Engineer: The target is an Ig-like domain-containing cytochrome c-type biogenesis protein H from Caballeronia, possibly just one domain: MPDLAPYIAQQAQKNIDKTRSIFATGSAASLEVRVRLSPALTQRVRPTDTVFVYALADDGSRMPLAVQRLSANQFPATVYLDDSMSMTPSRRLSDFAHVSIDARVSATGQARPAPGDLTGSSGPVSTKDAGVIEVTIGEFVR

The starting binder is an antibody Fv: VH: QVQLQQSDAELVKPGASVKISCKASGYDFETLSMHWVKQKPEQGLEWIGYIIALIDYTKYNEKFKGKATLTADKSSSTAYMQLNSLTSEDSAVYFCKMTGADYWGQGTTLTVSS VL: DIVMTQSQKFMSTSLGNRVSVTCKASQNIKTKVAWFQQKPGQSPKTLIYSASTRHSGVPDRFTGSGSGTDFTLTINNVQSEDLAEYFCQQYYTDDLTFGGGTKLEIK

The two are predicted to dock like this:
Amino acid sequence: MPDLAPYIAQQAQKNIDKTRSIFATGSAASLEVRVRLSPALTQRVRPTDTVFVYALADDGSRMPLAVQRLSANQFPATVYLDDSMSMTPSRRLSDFAHVSIDARVSATGQARPAPGDLTGSSGPVSTKDAGVIEVTIGEFVR
Amino acid sequence: QVQLQQSDAELVKPGASVKISCKASGYDFETLSMHWVKQKPEQGLEWIGYIIALIDYTKYNEKFKGKATLTADKSSSTAYMQLNSLTSEDSAVYFCKMTGADYWGQGTTLTVSS
Amino acid sequence: DIVMTQSQKFMSTSLGNRVSVTCKASQNIKTKVAWFQQKPGQSPKTLIYSASTRHSGVPDRFTGSGSGTDFTLTINNVQSEDLAEYFCQQYYTDDLTFGGGTKLEIK
């Protein structure tokens, strides 16, 4: 198998100048996520609202494995989640065979969910074979 | 490109407090844990704690609770560690580092001398 | 706490030799180990993570091995610039712990 690490590193350098971690080098998991807002909800979202896109392990923990942040004016958006975005060193995307990808629009910009925030989830996806993961924000946080 | 720049060396008297800064540039400061590590020449490396600015979360080594306070300023991408009630046992080099070991600050030498 | 033990505090070798630095964890930590090189007056630099994965820009002569509780950093063809202290670190938990270090001297 040809070594693709140099090509991946070159692409990562152009796309990920905002984050870098030793845990993402080589064969680390990389998830491509398309996030969109349900058309029914477009009037409830300001372009400046914060959007969190994050991976959760299926172990009951509420601490995300990886988080990206963007503005609602970027919908529809493609984001990448990988081990370089691990919030803590012990819990990486590549440590789990399956995760769920959630997205949430926050009017307050707070990381903690609030009533009236808008959410969506991919449901369980493979960290190895997922292809493009679709997440549609279409529900309210109660 | 990615850098962790720490504040200058400090010489302080016992009983004082000091606040060491670590300015991150080039990456999303808020979403990753920023760790602090103490190094004394003959005692090796000792983890103090971490902060995740995005969720305003801190975790401390029990040994350093009450001694160290970790804070962050999101707008300046700067993490801070305050050390209180200083004694000679606090004389060390202190490093900030982001998740894992990819990025270490250059270290801040603290000397507590009477 | 997970205790990381480097039983050799000092090692001495000659240029071109092979040396192995060992590190033992007090419990199974799978492959959640990193190795650092630290030269006097400098901050640590990452050599190896995930027990055996070489960090970008690290020469091929540095290799890591092991899983579970026993880990080894091997330096092949030792060069003069390899004069440093070497530490292991576990990240199986977020409460990071470090080995006591091994100082490599070159004769």
């Amino acid at each position: 198998m040809p070594d693709l690490a140099p090509y991946i590193a070159q692409q990562a350098q152009k796309n990920i100048d905002k984050t870098r971690s030793i845990f993402a080098t080589g064969s680390a998991a990389s998830l491509e996520v398309r996030v969109r807002l349900s058309p029914a909800l477009t009037q409830r979202v300001r372009p400046t609202d914060t959007v969190f896109v994050y991976a959760l392990a299926d172990d009951g923990s509420r601490m995300p494995l990886a988080v990206q942040r963007l503005s609602a004016n970027q919908f529809p958006a493609t984001v990448y989640l990988d081990d370089s975005m691990s919030m803590t060193p012990s819990r990486r995307l590549s440590d789990f065979a399956h995760v769920s990808i959630d997205a949430r629009v926050s009017a307050t910009g707070q990381a903690r969910p609030a009533p009236g925030d808008l959410t969506g989830s991919s449901g369980p996806v493979s960290t190895k074979d997922a292809g493009v993961i679709e997440v549609t924000i279409g529900e309210f946080v109660r | 490109q990615v850098q962790l720049q720490q504040s200058d060396a400090e010489l302080v008297k016992p009983g004082a407090s000091v606040k060491i800064s670590c300015k991150a540039s080039g990456y999303d400061f808020e979403t990753l844990s920023m760790h602090w590590v103490k190094q004394k020449p003959e005692q090796g490396l000792e983890w103090i704690g971490y902060i995740i600015a995005l969720i305003d979360y801190t975790k401390y080594n029990e040994k350093f609770k009450g001694k160290a306070t970790l804070t962050a300023d999101k707008s300046s991408s700067t993490a801070y560690m305050q050390l209180n009630s200083l004694t000679s046992e606090d004389s060390a080099v202190y490093f900030c580092k982001m998740t894992g070991a990819d990025y270490w600050g250059q270290g801040t030498t603290l000397t507590v001398s009477s | 706490d997970i205790v990381m033990t480097q039983s050799q505090k000092f090692m001495s070798t000659s240029l071109g030799n092979r040396v192995s630095v060992t590190c033992k964890a007090s419990q199974n930590i799978k492959t959640k180990v990193a190795w650092f090189q630290q030269k006097p007056g400098q901050s640590p630099k990452t050599l190896i993570y995930s027990a055996s994965t070489r960090h970008s820009g690290v020469p091929d002569r540095f290799t890591g091995s092991g899983s579970g509780t026993d880990f080894t950093l091997t330096i092949n063809n030792v060069q003069s610039e390899d004069l440093a202290e070497y530490f292991c670190q576990q990240y199986y938990t977020d409460d990071l712990t470090f080995g006591g270090g091994t100082k490599l001297e070159i004769k």

How does it sit?

Analyst: Every structure and outcome here is computed, and none is measured. H: and L: mark the binder's heavy and light chains, target residues have no prefix, and numbering runs sequentially along each chain.

H:Ser33 and L:Asp94 hydrogen-bond to the target's Met87–Ser90 loop. CDR-H2 covers a hydrophobic patch including Met63, Val67 and Ala111, while both chains touch Ile22. Salt bridges join H:Glu30 to Arg69 and L:Lys32 to Asp95.

Engineer: H:Ile55, in CDR-H2, rests against Met63 and Met87. Does H:p.Ile55Phe bring stronger predicted binding than the start?

Analyst: Yes, stronger binding is predicted. Phenylalanine keeps both contacts, adds Pro64 and Ala111, and makes a backbone hydrogen bond to Arg112. Its ring probably covers the patch more fully. This becomes the template, the best design so far, on which replacements are made.

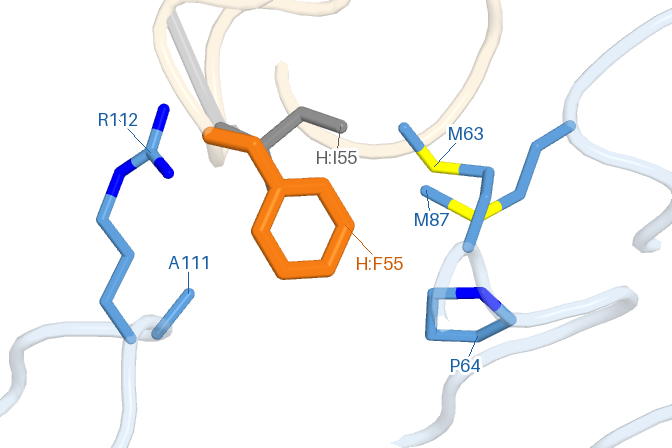
H:p.Ile55Phe beside Met63, Pro64, Met87, Ala111 and Arg112, with the old side chain gray, the new orange and target residues blue. These views use one predicted model apiece and draw its polar contacts as dashes; the text goes by what most predictions agree on, which may be fewer bonds.

Engineer: The next round is H:p.Ser33Tyr/L:p.Thr53Lys. The CDR-H1 serine bonds to Met87's backbone, and the CDR-L2 threonine grazes Thr25. I'm curious whether the target is modelled as more firmly bound.

Analyst: Yes, more firmly in the prediction, and both replacements join the template. H:Tyr33 lies against Met87 and Thr88, while L:Lys53 makes no lasting contact. Nearby, H:Tyr50 loses Thr88, H:Leu32 shifts from Met85 to Met87, and L:Lys32 moves its hydrogen bond from Ser90's backbone to Pro89's. Aromatic packing may help, but neither replacement is tested alone.

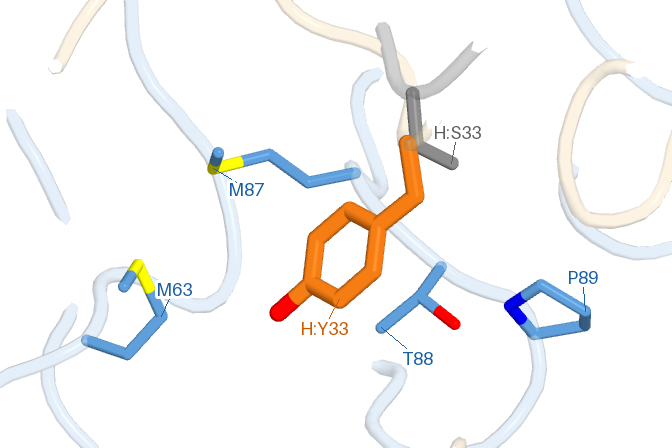
H:p.Ser33Tyr with Met63, Met87, Thr88 and Pro89.

Engineer: H:Thr31 brushes Met87, and H:Gly100 in CDR-H3 brushes Ile22, Phe23 and Pro89. Would H:p.Thr31Asn/H:p.Gly100Met be expected to bind better or worse than the template?

Analyst: Far worse, by prediction, and no reliable binding arrangement emerges. Glycine may allow a close fit or loop shape that methionine cannot, though the asparagine could also contribute.

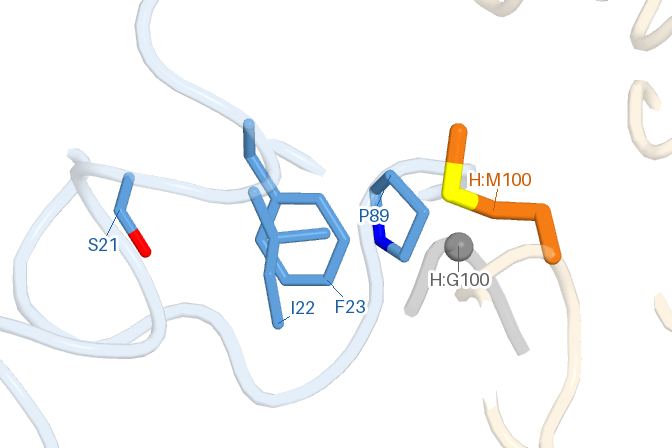
H:p.Gly100Met with Ser21, Ile22, Phe23 and Pro89.

Engineer: H:Leu54, in CDR-H2, touches Ala111. Does H:p.Leu54Tyr show enhanced computed affinity?

Analyst: No, computed affinity is greatly diminished, so leucine stays. The variant's placement is uncertain, but a bulkier ring with a polar hydroxyl may suit this spot poorly.

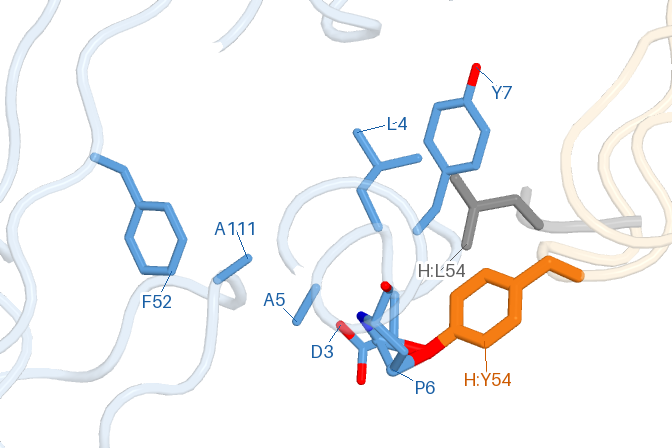
H:p.Leu54Tyr with Asp3 through Tyr7, Phe52 and Ala111.

Engineer: L:Ala34, in CDR-L1, has no consistent target contact. Does L:p.Ala34Trp compromise predicted recognition?

Analyst: Yes, predicted recognition is compromised, and alanine stays. Tryptophan does reach Ile22 and Pro89, so contacts alone don't explain the loss. Its bulk may disturb neighboring binder loops.

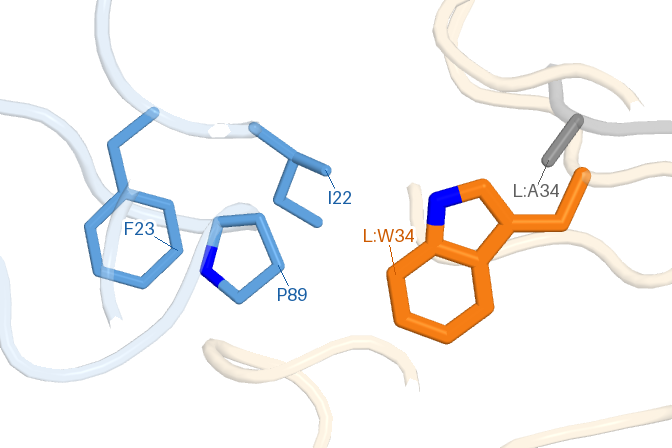
L:p.Ala34Trp with Ile22, Phe23 and Pro89.

Engineer: H:Asp28, in CDR-H1, also lacks a regular target partner. Following H:p.Asp28Leu, how does the binder compare with the template?

Analyst: It is predicted to bind far worse. Leucine skims Asn15, and H:Tyr103 gains contact with Lys18, neither of which explains the drop. Aspartate, which stays, might support the loop's shape.

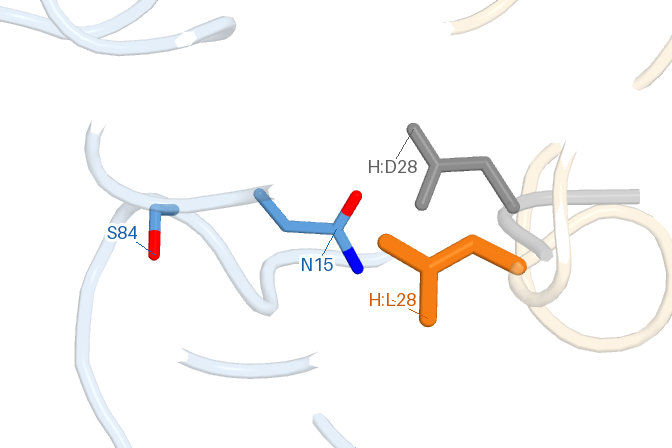
H:p.Asp28Leu with Asn15 and Ser84, the old binder overlaid on the new pose.

Engineer: H:Ile52 in CDR-H2 contacts Met63, while L:His55 in CDR-L2 now has no stable contact. Does H:p.Ile52Met/L:p.His55Leu bring stronger modelled binding?

Analyst: No, modelled binding weakens sharply, with no dependable pose. Branched isoleucine may fit the patch better than flexible methionine, but either replacement could be responsible.

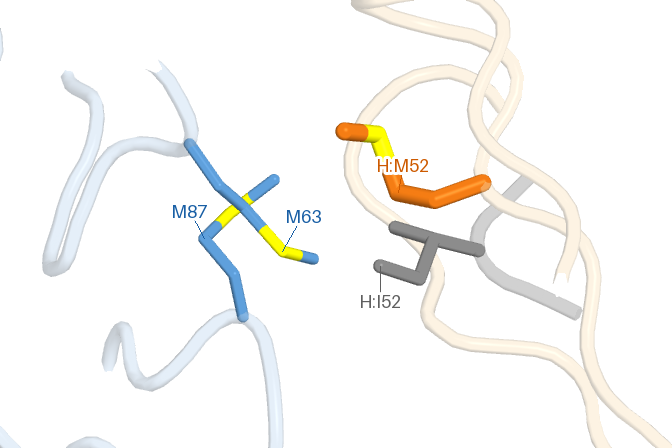
H:p.Ile52Met with Met63 and Met87.

Engineer: H:Tyr57, also in CDR-H2, leans on Met63. I'm curious whether H:p.Tyr57Asp leaves the target more firmly bound in the prediction.

Analyst: No, it is predicted to be held far less firmly, and the binder cannot be placed with confidence. A short, charged side chain is probably a poor substitute for a ring against methionine.

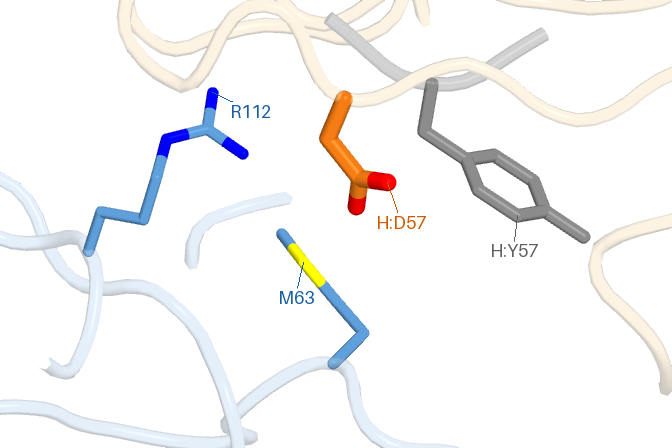
H:p.Tyr57Asp with Met63 and Arg112.

Engineer: H:Asp102, in CDR-H3, only just reaches Ile22. Would H:p.Asp102Tyr be expected to bind better or worse?

Analyst: Neither; predicted binding is about the same, so the template stands. Tyrosine settles against Ile22, H:Gln1 gains a backbone hydrogen bond to Asn15, and H:Met98 meets Thr19, while H:Thr99 loses Thr88. These changes may offset each other, or this edge may contribute little.

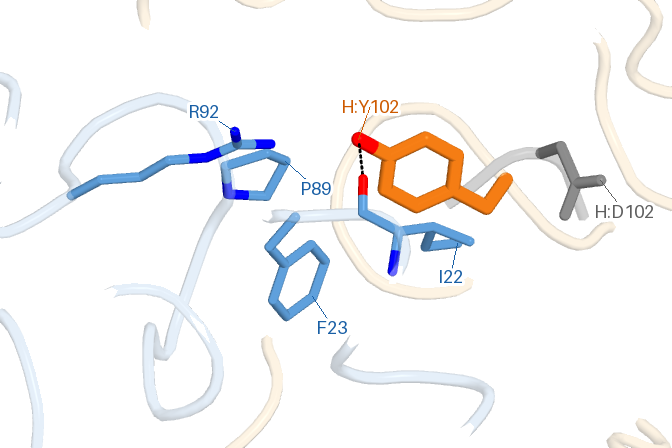
H:p.Asp102Tyr with Ile22, Phe23, Pro89 and Arg92.

Engineer: H:Leu32, in CDR-H1, sits against Met87. Does H:p.Leu32Lys show enhanced predicted affinity?

Analyst: Yes, predicted affinity is enhanced, and lysine enters the template. It trades that packing for hydrogen bonds to the backbones of Ser84 and Ser86, while H:Thr99 loses Thr88. Its long side chain probably brings the amino group within reach of exposed carbonyl oxygens, to which leucine's side chain cannot bond.

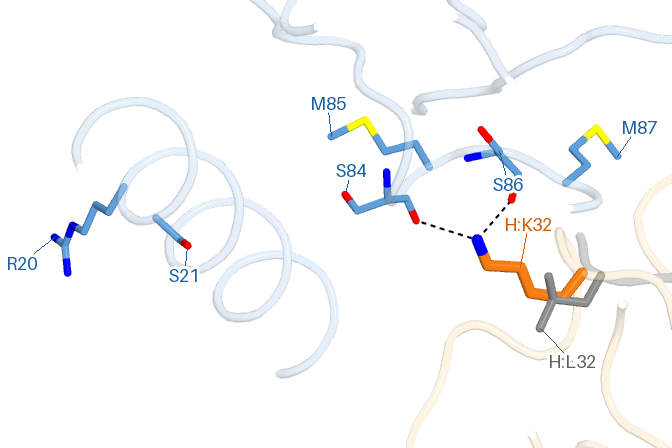
H:p.Leu32Lys with Ser84, Met85, Ser86 and Met87.

Engineer: L:Lys32, in CDR-L1, pairs with Asp95, bonds to Pro89's backbone and touches Ser90, with the likewise positive Arg92 nearby. Does L:p.Lys32Ser compromise modelled recognition?

Analyst: Yes, modelled recognition is severely compromised, and no trustworthy arrangement appears. Serine is short and uncharged, and losing lysine's bonds probably outweighs any relief from repulsion by Arg92.

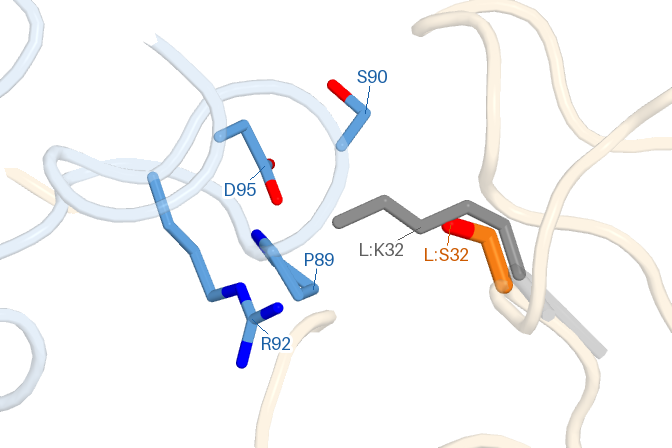
L:p.Lys32Ser with Pro89, Ser90, Arg92 and Asp95, the variant overlaid on the earlier pose.

Engineer: H:Thr31 lightly touches Arg69 and Met87. H:Tyr33 covers Met87 and Thr88, sharing a backbone hydrogen bond with the former. Following H:p.Thr31Leu/H:p.Tyr33Arg, how does the binder compare?

Analyst: It is expected to bind far worse, and its position is unresolved. Swapping the ring for a flexible, charged side chain may spoil the packing. However, both rounds that replace H:Thr31 fare badly, so that residue may matter too.

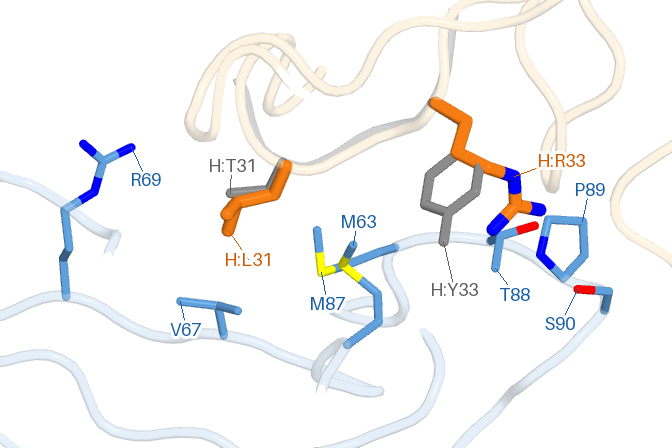
H:p.Thr31Leu/H:p.Tyr33Arg with Arg69, Met87 and Thr88, the variant overlaid on the earlier pose.

Engineer: In the current template, H:Leu54 touches Val67 as well as Ala111. Does H:p.Leu54Tyr bring stronger predicted binding here?

Analyst: No, predicted binding again weakens greatly. This time tyrosine keeps both contacts and adds Phe52 and Met87, which leaves the loss unexplained. Accommodating its bulk or burying its hydroxyl may cost more than the added packing returns.

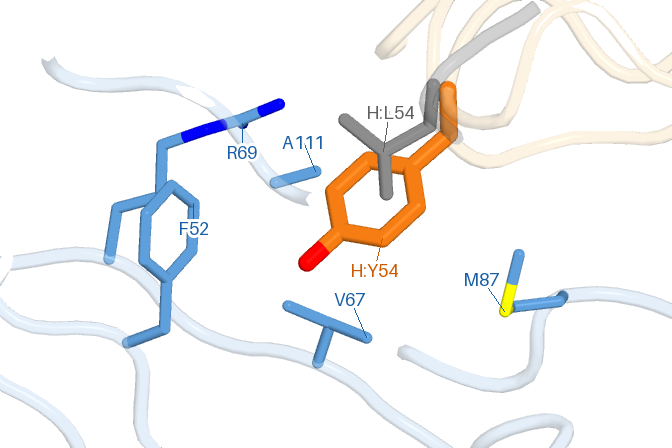
H:p.Leu54Tyr with Phe52, Val67, Met87 and Ala111.

Engineer: L:Tyr91, in CDR-L3, rests on Pro89. I'm curious whether L:p.Tyr91Phe is computed to hold the target more firmly.

Analyst: No, about as firmly in the prediction, so tyrosine stays. Phenylalanine preserves the Pro89 contact, suggesting that the hydroxyl adds little.

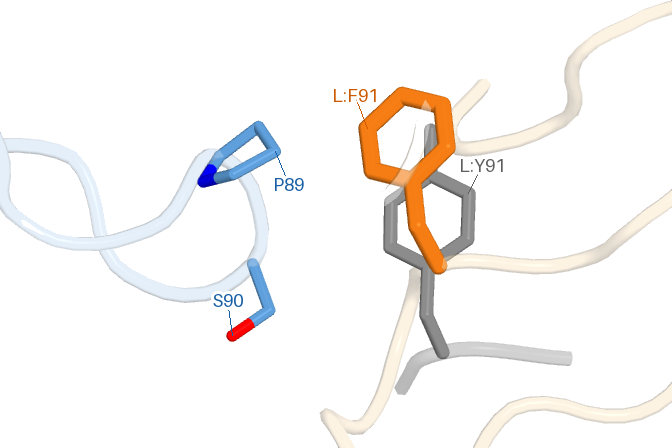
L:p.Tyr91Phe with Pro89 and Ser90.

Engineer: H:Ile52 now contacts Met63 and Met87, and H:Gly100 grazes Pro89. Would H:p.Ile52Asn/H:p.Gly100Leu be expected to bind better or worse?

Analyst: Far worse, by prediction, without a credible pose. Polar asparagine may suit the methionines poorly, and leucine may crowd or reshape CDR-H3. This round cannot separate those effects.

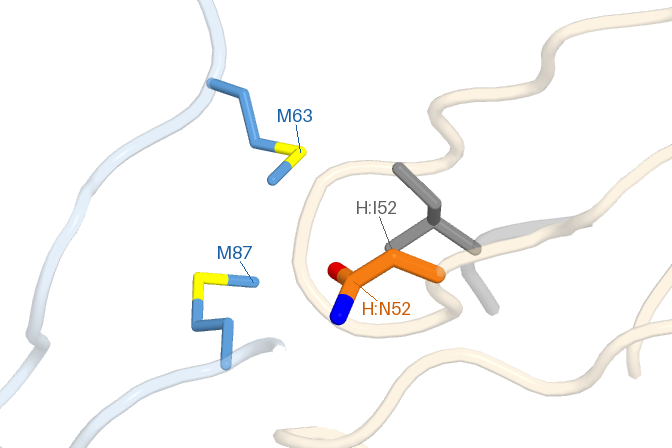
H:p.Ile52Asn with Met63 and Met87.

Engineer: Which design comes out best overall?

Analyst: The one carrying H:p.Leu32Lys/H:p.Ser33Tyr/H:p.Ile55Phe/L:p.Thr53Lys. It is predicted to bind far better than the start, with a confidently modelled interface.

Its sequence is: VH: QVQLQQSDAELVKPGASVKISCKASGYDFETKYMHWVKQKPEQGLEWIGYIIALFDYTKYNEKFKGKATLTADKSSSTAYMQLNSLTSEDSAVYFCKMTGADYWGQGTTLTVSS VL: DIVMTQSQKFMSTSLGNRVSVTCKASQNIKTKVAWFQQKPGQSPKTLIYSASKRHSGVPDRFTGSGSGTDFTLTINNVQSEDLAEYFCQQYYTDDLTFGGGTKLEIK

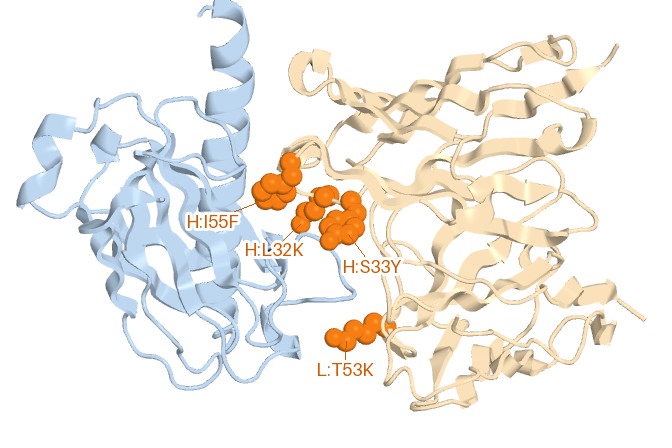
The whole final complex, with the target pale blue, the binder pale orange and side chains that differ from the start as orange spheres.

Engineer: What does this target want from a binder?

Analyst: The predictions favor hydrophobic cover around Met63, Met87 and Ala111, with aromatic H:Phe55 and H:Tyr57 beside aliphatic H:Ile52 and H:Leu54. Along Ser84–Ser90, they favor rings at H:Tyr33 and L:Tyr91, where phenylalanine also serves, plus hydrogen bonds from H:Lys32 and L:Lys32, the latter also pairing with Asp95. H:Glu30's salt bridge and L:Asp94's hydrogen bonds persist, though neither residue is varied.

They disfavor tyrosine in place of H:Leu54, aspartate for H:Tyr57, serine for L:Lys32, tryptophan for L:Ala34 and leucine for H:Asp28. They also lean toward keeping H:Thr31, H:Tyr33, H:Ile52 and H:Gly100, although that evidence comes only from paired replacements. Extra contacts alone do not ensure better predicted binding; the predictions favor side chains whose size and polarity match the surface they meet.